# Side-chain edits in a minibinder designed against RimI

The target was ribosomal protein S18 acetylase RimI from Micromonosporaceae.

Target sequence: MVDVRLEPMTEDEYKPWREAVEVQYAESIAASGRSAEDAARQSAEAYAQLLPDESATPGHHFWYAYDSDRQDGDRQESDRQDGDGRDGDGQEGDRQDRDDHRGGDRRVGFLWVKVTDNAAFIYNIAVEPDVRRSGYGRAIMLAAERWCRDNALTRIGLHVFAHNTGARALYEQLGFLETGRNLAKNL

Starting binder sequence: MEELVEEFKERLFEKFKGHLDTQIGRNMYYEALMIVDIMGEDSKDREEFRRKFEEYMKKVEERLKKMQ

Structure prediction before any mutation:
Amino acid sequence: MVDVRLEPMTEDEYKPWREAVEVQYAESIAASGRSAEDAARQSAEAYAQLLPDESATPGHHFWYAYDSDRQDGDRQESDRQDGDGRDGDGQEGDRQDRDDHRGGDRRVGFLWVKVTDNAAFIYNIAVEPDVRRSGYGRAIMLAAERWCRDNALTRIGLHVFAHNTGARALYEQLGFLETGRNLAKNL
Amino acid sequence: MEELVEEFKERLFEKFKGHLDTQIGRNMYYEALMIVDIMGEDSKDREEFRRKFEEYMKKVEERLKKMQ
């Protein structure tokens, strides 16, 4: 079972992430019949209103998720580094304190949560395409729940489209209850 | 309390219905529905529930106005 570590986005990480999601939102607006110019303007206005202080906007939290290799400290990467003794990324060799794989932790996804009072709502969660179906979606959700409990939050919710049967199955397994088209879980 | 939850959710839908074709609008709407459920669970009586909701609704309306 995989595990992830959530690391708050730095300002340098947030900026390109924000630009990417703003473009994606503009594309969805344009698909509904708006010109590309109007869609870009609408997307920029929506994000400016939603996130007026960018990554520091009160109540909003942004993380990248990294594959966590906690149980191994020194993992197989020490020599395998690619299953044939190669550390494929071995340009620096090892950037951990012990040849360790921790300096090479893979970014596997991101998480955006908004907190209001004692409740969290997941505004966006994604797993990198290259590592989908490897359990990282579940791992990010579990990390989000752990973060919420550590911050005394009592409910976590999200919206999922009805056609996304794989995600819905996962959330049901994690104890979420559908409230119409919403999901929430008491913590 | 269930009657107020229904009333407040209907009012939220009327405000959000022009925003539901986008992901941001849907996230804001479904978040608001969850918040109303919590307010209904946490409020001690109907007057407190309505007061909290009206305060929240003002914030929702201001946010949506700036998005259009």

All structures and outcomes below reflect how a computational model saw the interface, and none was measured in a laboratory.

## The end of helix 2 and the target's N118 loop

The first mutant combined F8→L, I38→V and D42→N. In the starting binder, I38 on helix 2 lay against target R155, while F8 on helix 1 and D42 on helix 2 had no consistent target contact. Predicted binding was stronger, and the mutant became the working design. V38 still met R155, and N42 formed a hydrogen bond to target N118. Binder M34 also reached target A119, although binder E31 lost its hydrogen bond to target T116. A neutral amide may suit the loop containing the acidic target D117 better than a carboxylate does, but no edit was tested alone.

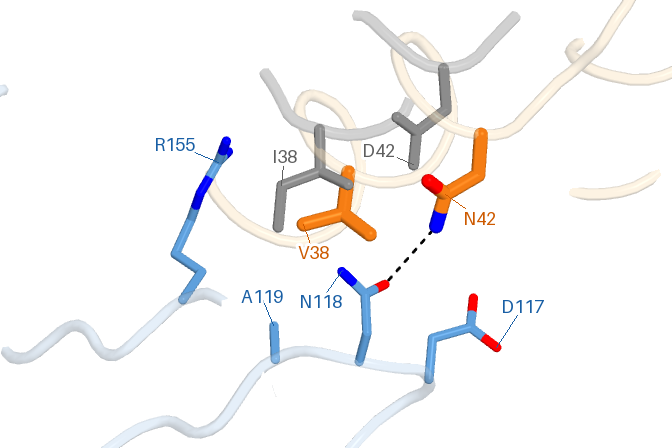
I38→V and D42→N, with old side chains in gray, new ones in orange and target D117, N118, A119 and R155 in blue. These views use one predicted model apiece and draw its polar contacts as dashes; a bond that most other predictions lack is treated as absent in the text.

## Helix 3 and target Q49

The edit R63→K changed a helix 3 arginine whose positive charge lay close to that of target K114. Predicted affinity increased, and K63 was carried forward. The lysine only grazed target Q49 and no longer sat close to K114. Because both residues are positive, the likely benefit was a repositioning of the charge that eased repulsion.

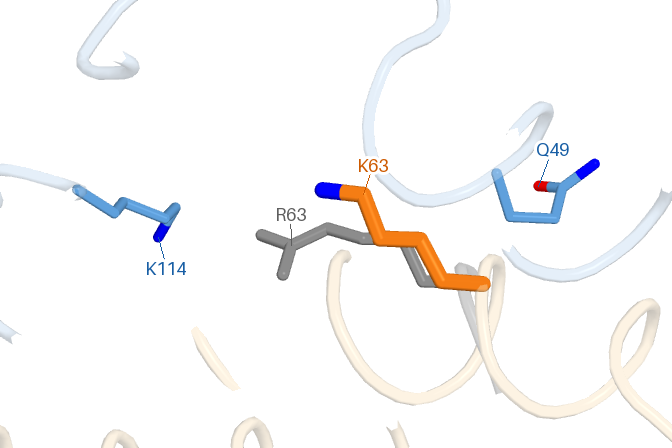
R63→K with target Q49 and K114.

One turn further along, K66→N replaced a lysine that rested on target Q49. Predicted binding was essentially unchanged, so the working design kept K66. N66 preserved the contact and added a hydrogen bond to Q49, which may have been worth little because both amides can bond to water instead.

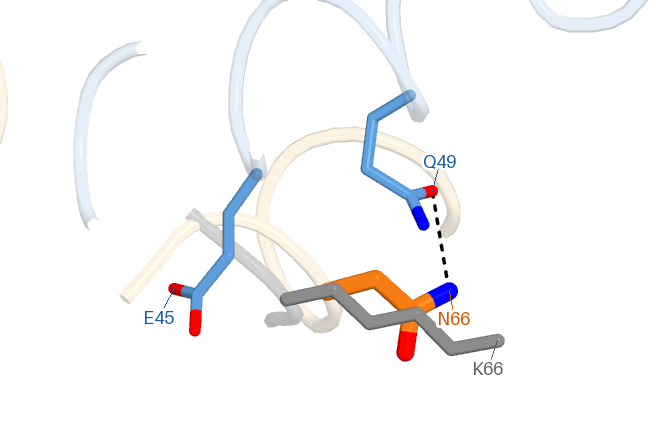
K66→N with target E45 and Q49.

## Helix 2 and the target's strands

The next mutant carried T22→S, M28→Q, Y30→G and I35→F. Binder T22, in the loop before helix 2, hydrogen-bonded to target Y25. On the helix, M28 contacted target L50 and Y123, Y30 covered target F121, H159 and N182, and I35 met target T116. Predicted affinity decreased sharply, and the edits were dropped. S22 and F35 kept their partners, but Q28 made only marginal contact and G30 scarcely reached F121. Binder N42 also lost its bond to target N118. Lost nonpolar packing was a plausible cause, perhaps compounded by glycine's tendency to destabilize helices.

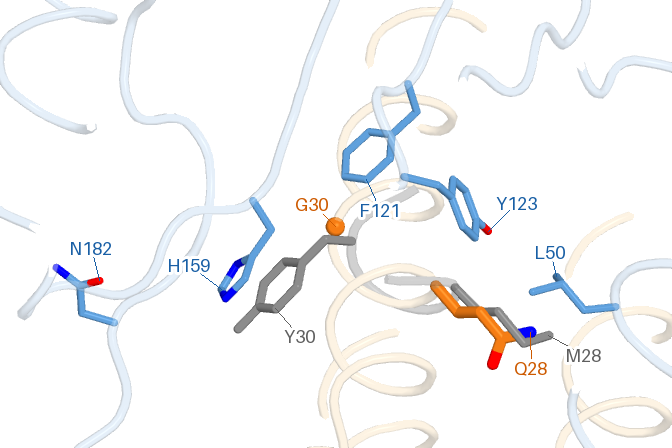
Y30→G and M28→Q with target L50, F121, Y123, H159 and N182.

Q23→I, M28→I and K66→R were made together. Previously, Q23 leaned on target Y25, M28 on target L50 and Y123, and K66 on target Q49. The mutant had weaker predicted binding and was not kept. All of those contacts persisted, and I23 added one with target F161, so the contacts did not explain the decrease.

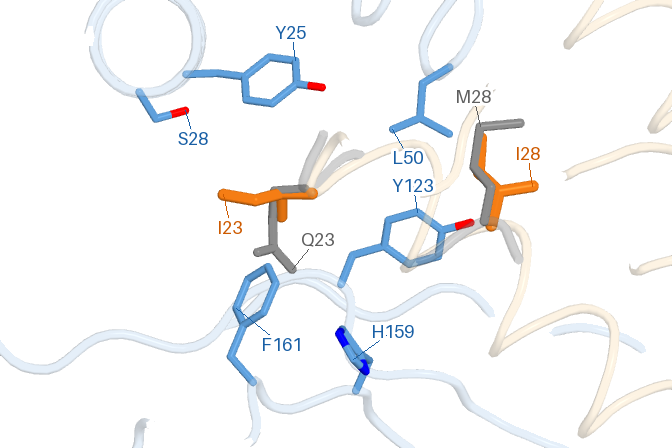
Q23→I and M28→I with target Y25, S28, L50, Y123, H159 and F161.

Another mutant joined M28→Y, Y30→T, N42→Y and Q68→F. M28 had bridged target L50 and Y123, and Y30 had spanned target F121, H159 and N182. N42 had bonded to target N118, while the terminal Q68 had brushed target R41. Predicted binding was much weaker, and the working design stood. Y28 lost L50 and hardly met Y123, and T30 lost N182. Y42 still bonded to N118, and F68 skimmed target Q42. Poorer fit at positions 28 and 30 was therefore the likeliest explanation, though neither was isolated.

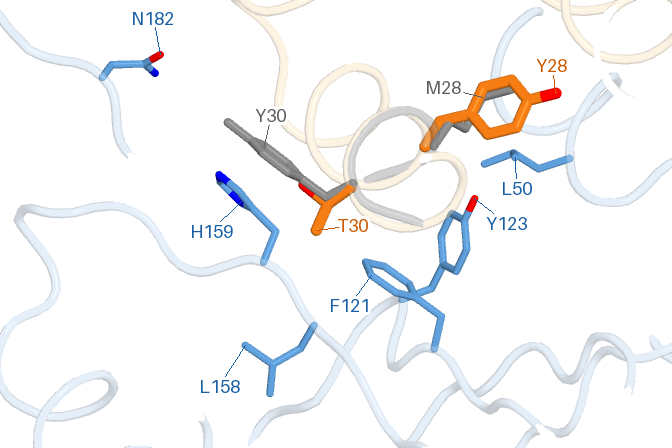
Y30→T and M28→Y with target L50, F121, Y123, L158, H159 and N182.

Y30→W, I35→R and K63→I replaced the tyrosine over target F121, H159 and N182, the isoleucine on target T116 and the lysine near target Q49. A large decrease in predicted affinity followed, and none was retained. W30 hydrogen-bonded to H159 and exchanged N182 for target G180. R35 bonded to the backbone of target K114, T116 and A119, while I63 remained peripheral. The new bonds may not have repaid the cost of fitting larger side chains and stripping water from a charge.

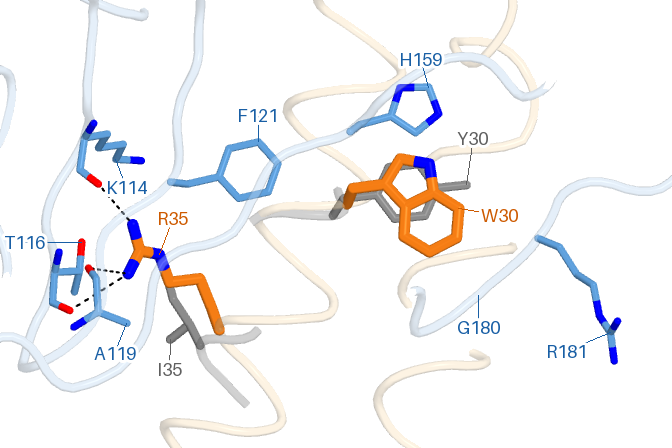
Y30→W and I35→R with target K114, T116, A119, F121, H159, G180 and R181.

I35→K altered only the binder residue lying on target T116. Predicted binding became much weaker, so I35 stayed. K35 still touched T116 and formed a salt bridge with target D117, so the contacts alone gave no reason for the loss. The site probably favors a compact, branched nonpolar side chain, which would also fit the mutants containing F35 and R35.

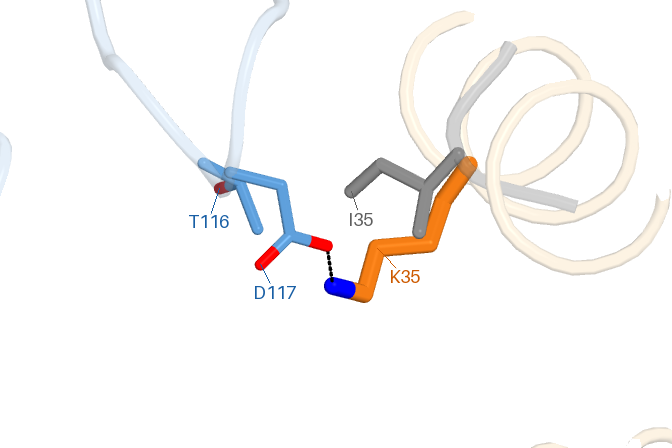
I35→K with target T116 and D117.

## Contacts around target Y123, Q49 and F161

Q23→Y, N27→F, E41→Q and K66→S formed the next mutant. Binder N27 had sat against target F121 and Y123 and hydrogen-bonded to the Y123 backbone. Q23 had touched target Y25, E41 had made a salt bridge with target R155, and K66 had met target Q49. Predicted affinity decreased greatly, and the set was discarded. F27 lost the backbone bond and the F121 contact, and Q41 lost the salt bridge. These losses may have outweighed the gains, which included Y23 reaching target S28 and F161, S66 bonding to Q49, and binder D37 pairing with R155.

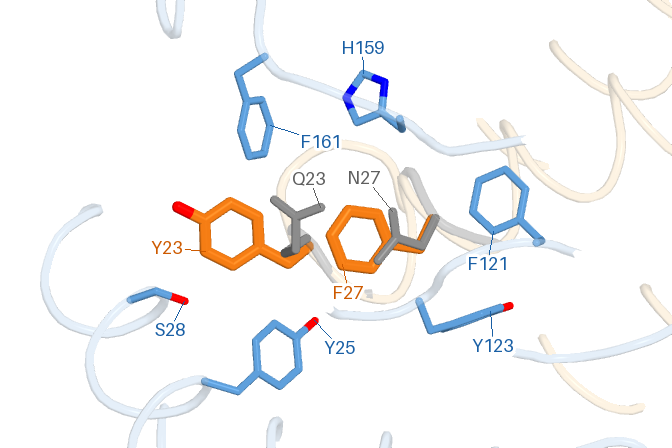
N27→F and Q23→Y with target Y25, S28, F121, Y123, H159 and F161.

N27→H was combined with I35→M and K66→S, changing the residues on target F121 and Y123, on T116 and on Q49, respectively. Predicted binding was far weaker, and the working design was retained. H27 kept the bond to the Y123 backbone but traded F121 for target H159. M35 extended to target D117, and S66 bonded to Q49. The shift away from F121 or the loss of isoleucine's shape could each have contributed.

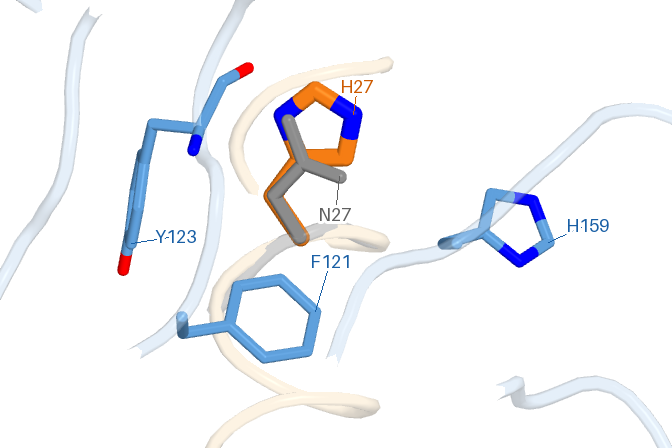
N27→H with target F121, Y123 and H159.

K66→R was then made alone at the lysine beside target Q49. Predicted affinity stayed about level, and the edit was not adopted. R66 made the same contact, as might be expected of another long, positive side chain. This suggested that the earlier decrease with Q23→I, M28→I and K66→R arose from one or both helix 2 edits.

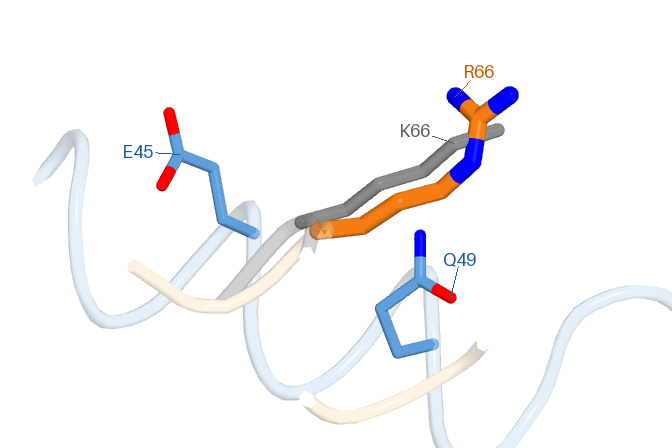
K66→R with target E45 and Q49.

R26→L replaced a helix 2 arginine that leaned on target F161. There was no appreciable change in predicted binding, and R26 remained. L26 also lay on F161, while binder Y30 lost contact with target N182. The F161 contact apparently did not require a positive charge.

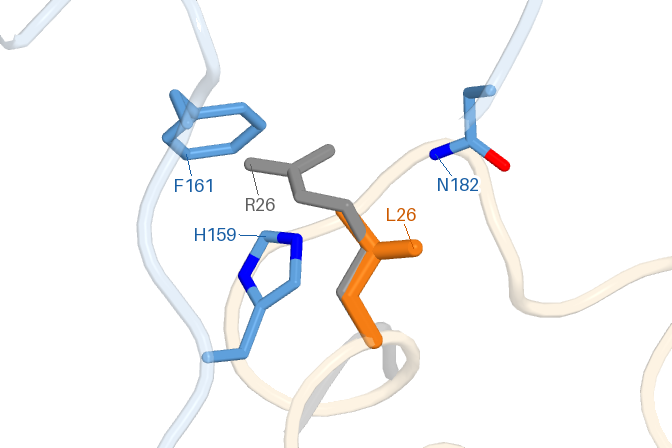
R26→L with target H159, F161 and N182.

## The target's aromatic surfaces and R155

I24→W, R26→Y and Y30→H were introduced together. I24 had nestled against target Y25, Y47 and L50, R26 against target F161, and Y30 against target F121, H159 and N182. Predicted affinity decreased, and the mutant was set aside. W24 additionally reached target W112 and Y123, and Y26 bonded to N182, but H30 retained only H159. Binder T22 and N27 lost their hydrogen bonds to Y25 and the Y123 backbone, suggesting that the larger rings displaced their neighbors.

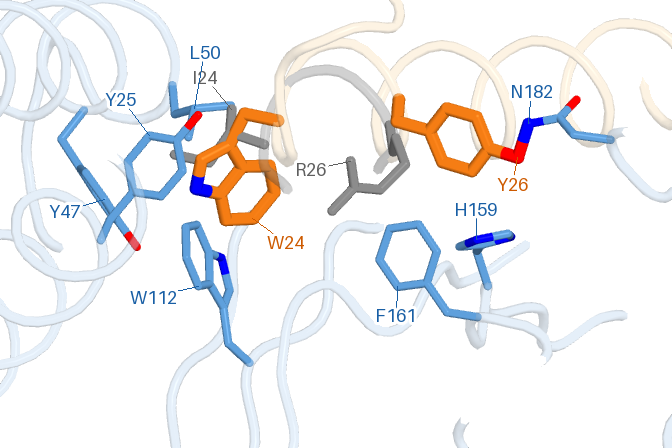
I24→W and R26→Y with target Y25, Y47, L50, W112, H159, F161 and N182.

The following mutant contained I24→Q, M34→H and K63→E. I24 had contacted target Y25, Y47 and L50, M34 had lain across target A119, F121 and R155, and K63 had just reached target Q49. Predicted binding was much weaker, and the edits were rejected. The binder could not be placed reliably on the target, so no new contacts could be assigned. Putting polar groups at two nonpolar packing positions was a possible cause.

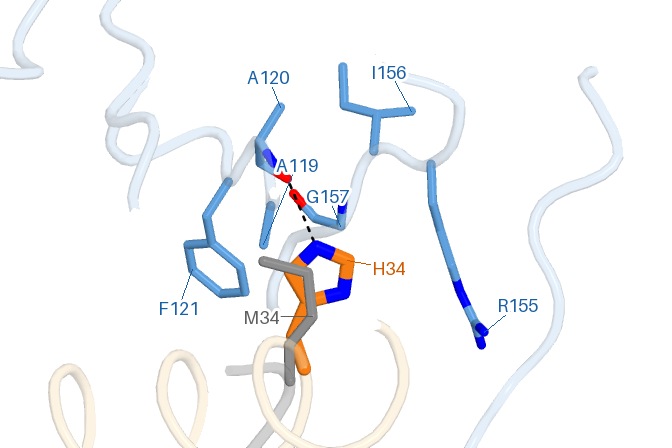
M34→H with target A119, A120, F121, R155, I156 and G157.

M34→D changed only the methionine on target A119, F121 and R155. The result was weaker predicted binding, and M34 was kept. D34 and binder D37 both formed salt bridges with R155, but position 34 no longer touched A119 or F121. The charge pairs apparently could not replace methionine's nonpolar reach across the strands.

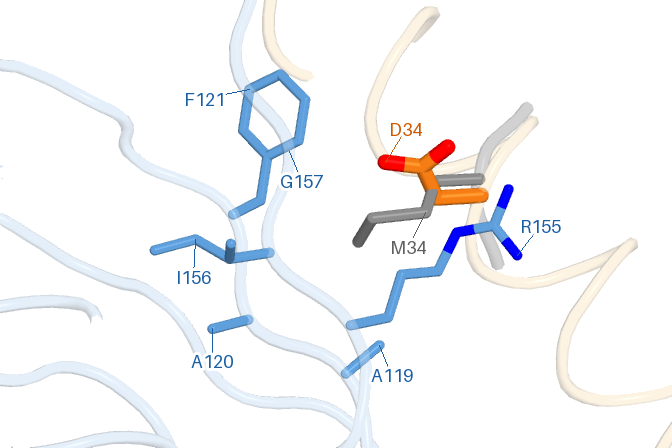
M34→D with target A119, A120, F121, R155, I156 and G157.

Y30→H was next grouped with K63→H and M67→L. Y30 had covered target F121, H159 and N182, K63 had grazed target Q49, and M67 in the binder's tail had contacted target A46 and Q49. Predicted affinity decreased steeply, leaving the working design as it was. H30 kept F121 and bonded to H159 but lost N182, H63 stayed marginal, and L67 kept only A46. Reduced coverage at position 30, position 67 or both may have been responsible.

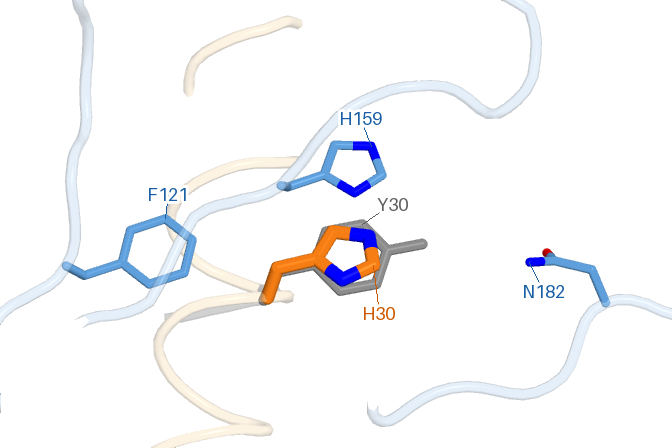
Y30→H with target F121, H159 and N182.

## Helix 1 and the flanks and center of helix 2

V5→S, F13→E, R26→A and M39→Y were made in one mutant. R26 had rested on target F161, whereas V5 and F13 on helix 1 and M39 on helix 2 had no persistent target contact. Predicted binding was stronger, and all four edits entered the working design. A26 fitted against target H159 and F161, Y39 lightly touched target T116 and D117, and binder V38 moved from target R155 to D117. S5 and E13 stayed out of the interface. Helix 2 may have settled more favorably, but the gain could not be assigned to one edit.

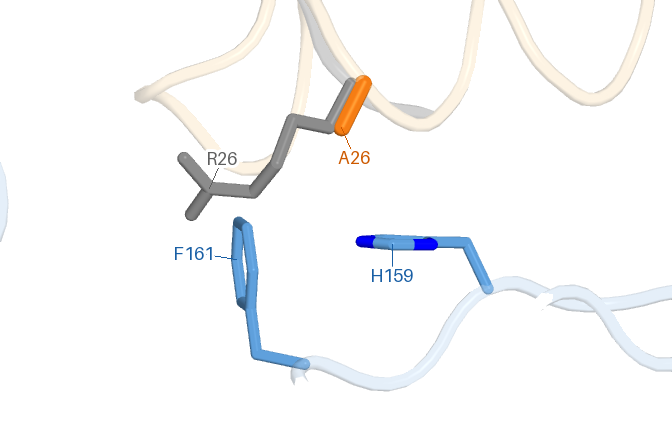
R26→A with target H159 and F161.

E31→I replaced a central helix 2 glutamate that lay against target K114, F121 and Y123, with a salt bridge to K114 and a hydrogen bond to Y123. Predicted affinity decreased by a wide margin, and E31 was retained. I31 still touched both rings but made neither polar interaction. Binder A26 also lost target H159 and F161, and binder M28 lost Y123, so the carboxylate probably helped to seat the surrounding helix.

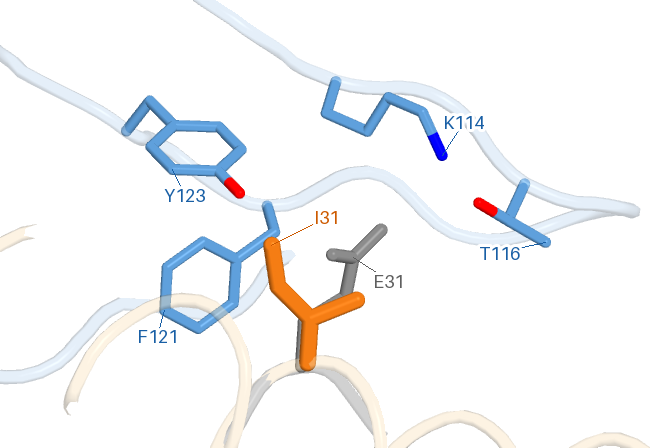
E31→I with target K114, T116, F121 and Y123.

## The interface as a whole

The best design carried V5→S, F8→L, F13→E, R26→A, I38→V, M39→Y, D42→N and R63→K. Its predicted binding was much stronger than that of the starting binder, and its interface was modelled with confidence.

Final binder sequence: MEELSEELKERLEEKFKGHLDTQIGANMYYEALMIVDVYGENSKDREEFRRKFEEYMKKVEEKLKKMQ

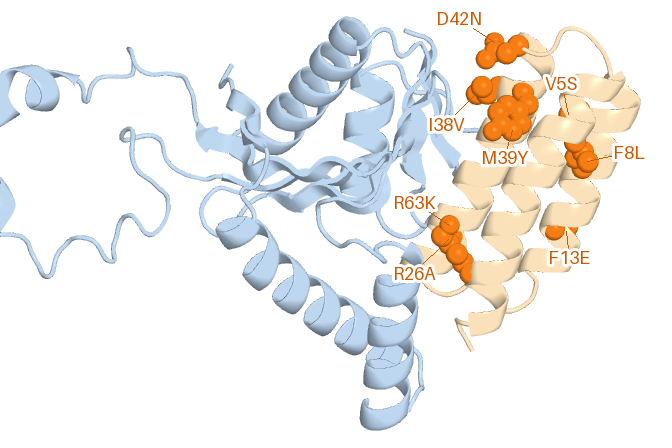
The final complex, with the target in pale blue, the binder in pale orange and side chains that differ from the start as orange spheres.

The predictions favored preserving the face of helix 2 that met the target's strands. Single edits gave the clearest support for a glutamate at binder position 31 to engage target K114 and Y123, a long nonpolar residue at 34 to cover target A119 and F121, and a compact nonpolar residue at 35 against target T116. Combined edits pointed less directly to aliphatic side chains at 24 and 28 near target L50, a small amide at 27 bonded to the Y123 backbone, and tyrosine at 30 across target F121, H159 and N182.

Around that core, the predictions favored lysine over arginine at binder position 63 and, within groups of edits, alanine at 26 and asparagine at 42. Position 66 accepted lysine, arginine or asparagine about equally. They disfavored aspartate at 34, lysine at 35 and loss of the carboxylate at 31, and every mutant that replaced I24, N27, M28 or Y30 had weaker predicted binding. Added hydrogen bonds and salt bridges did not rescue predicted affinity when these core side chains were changed.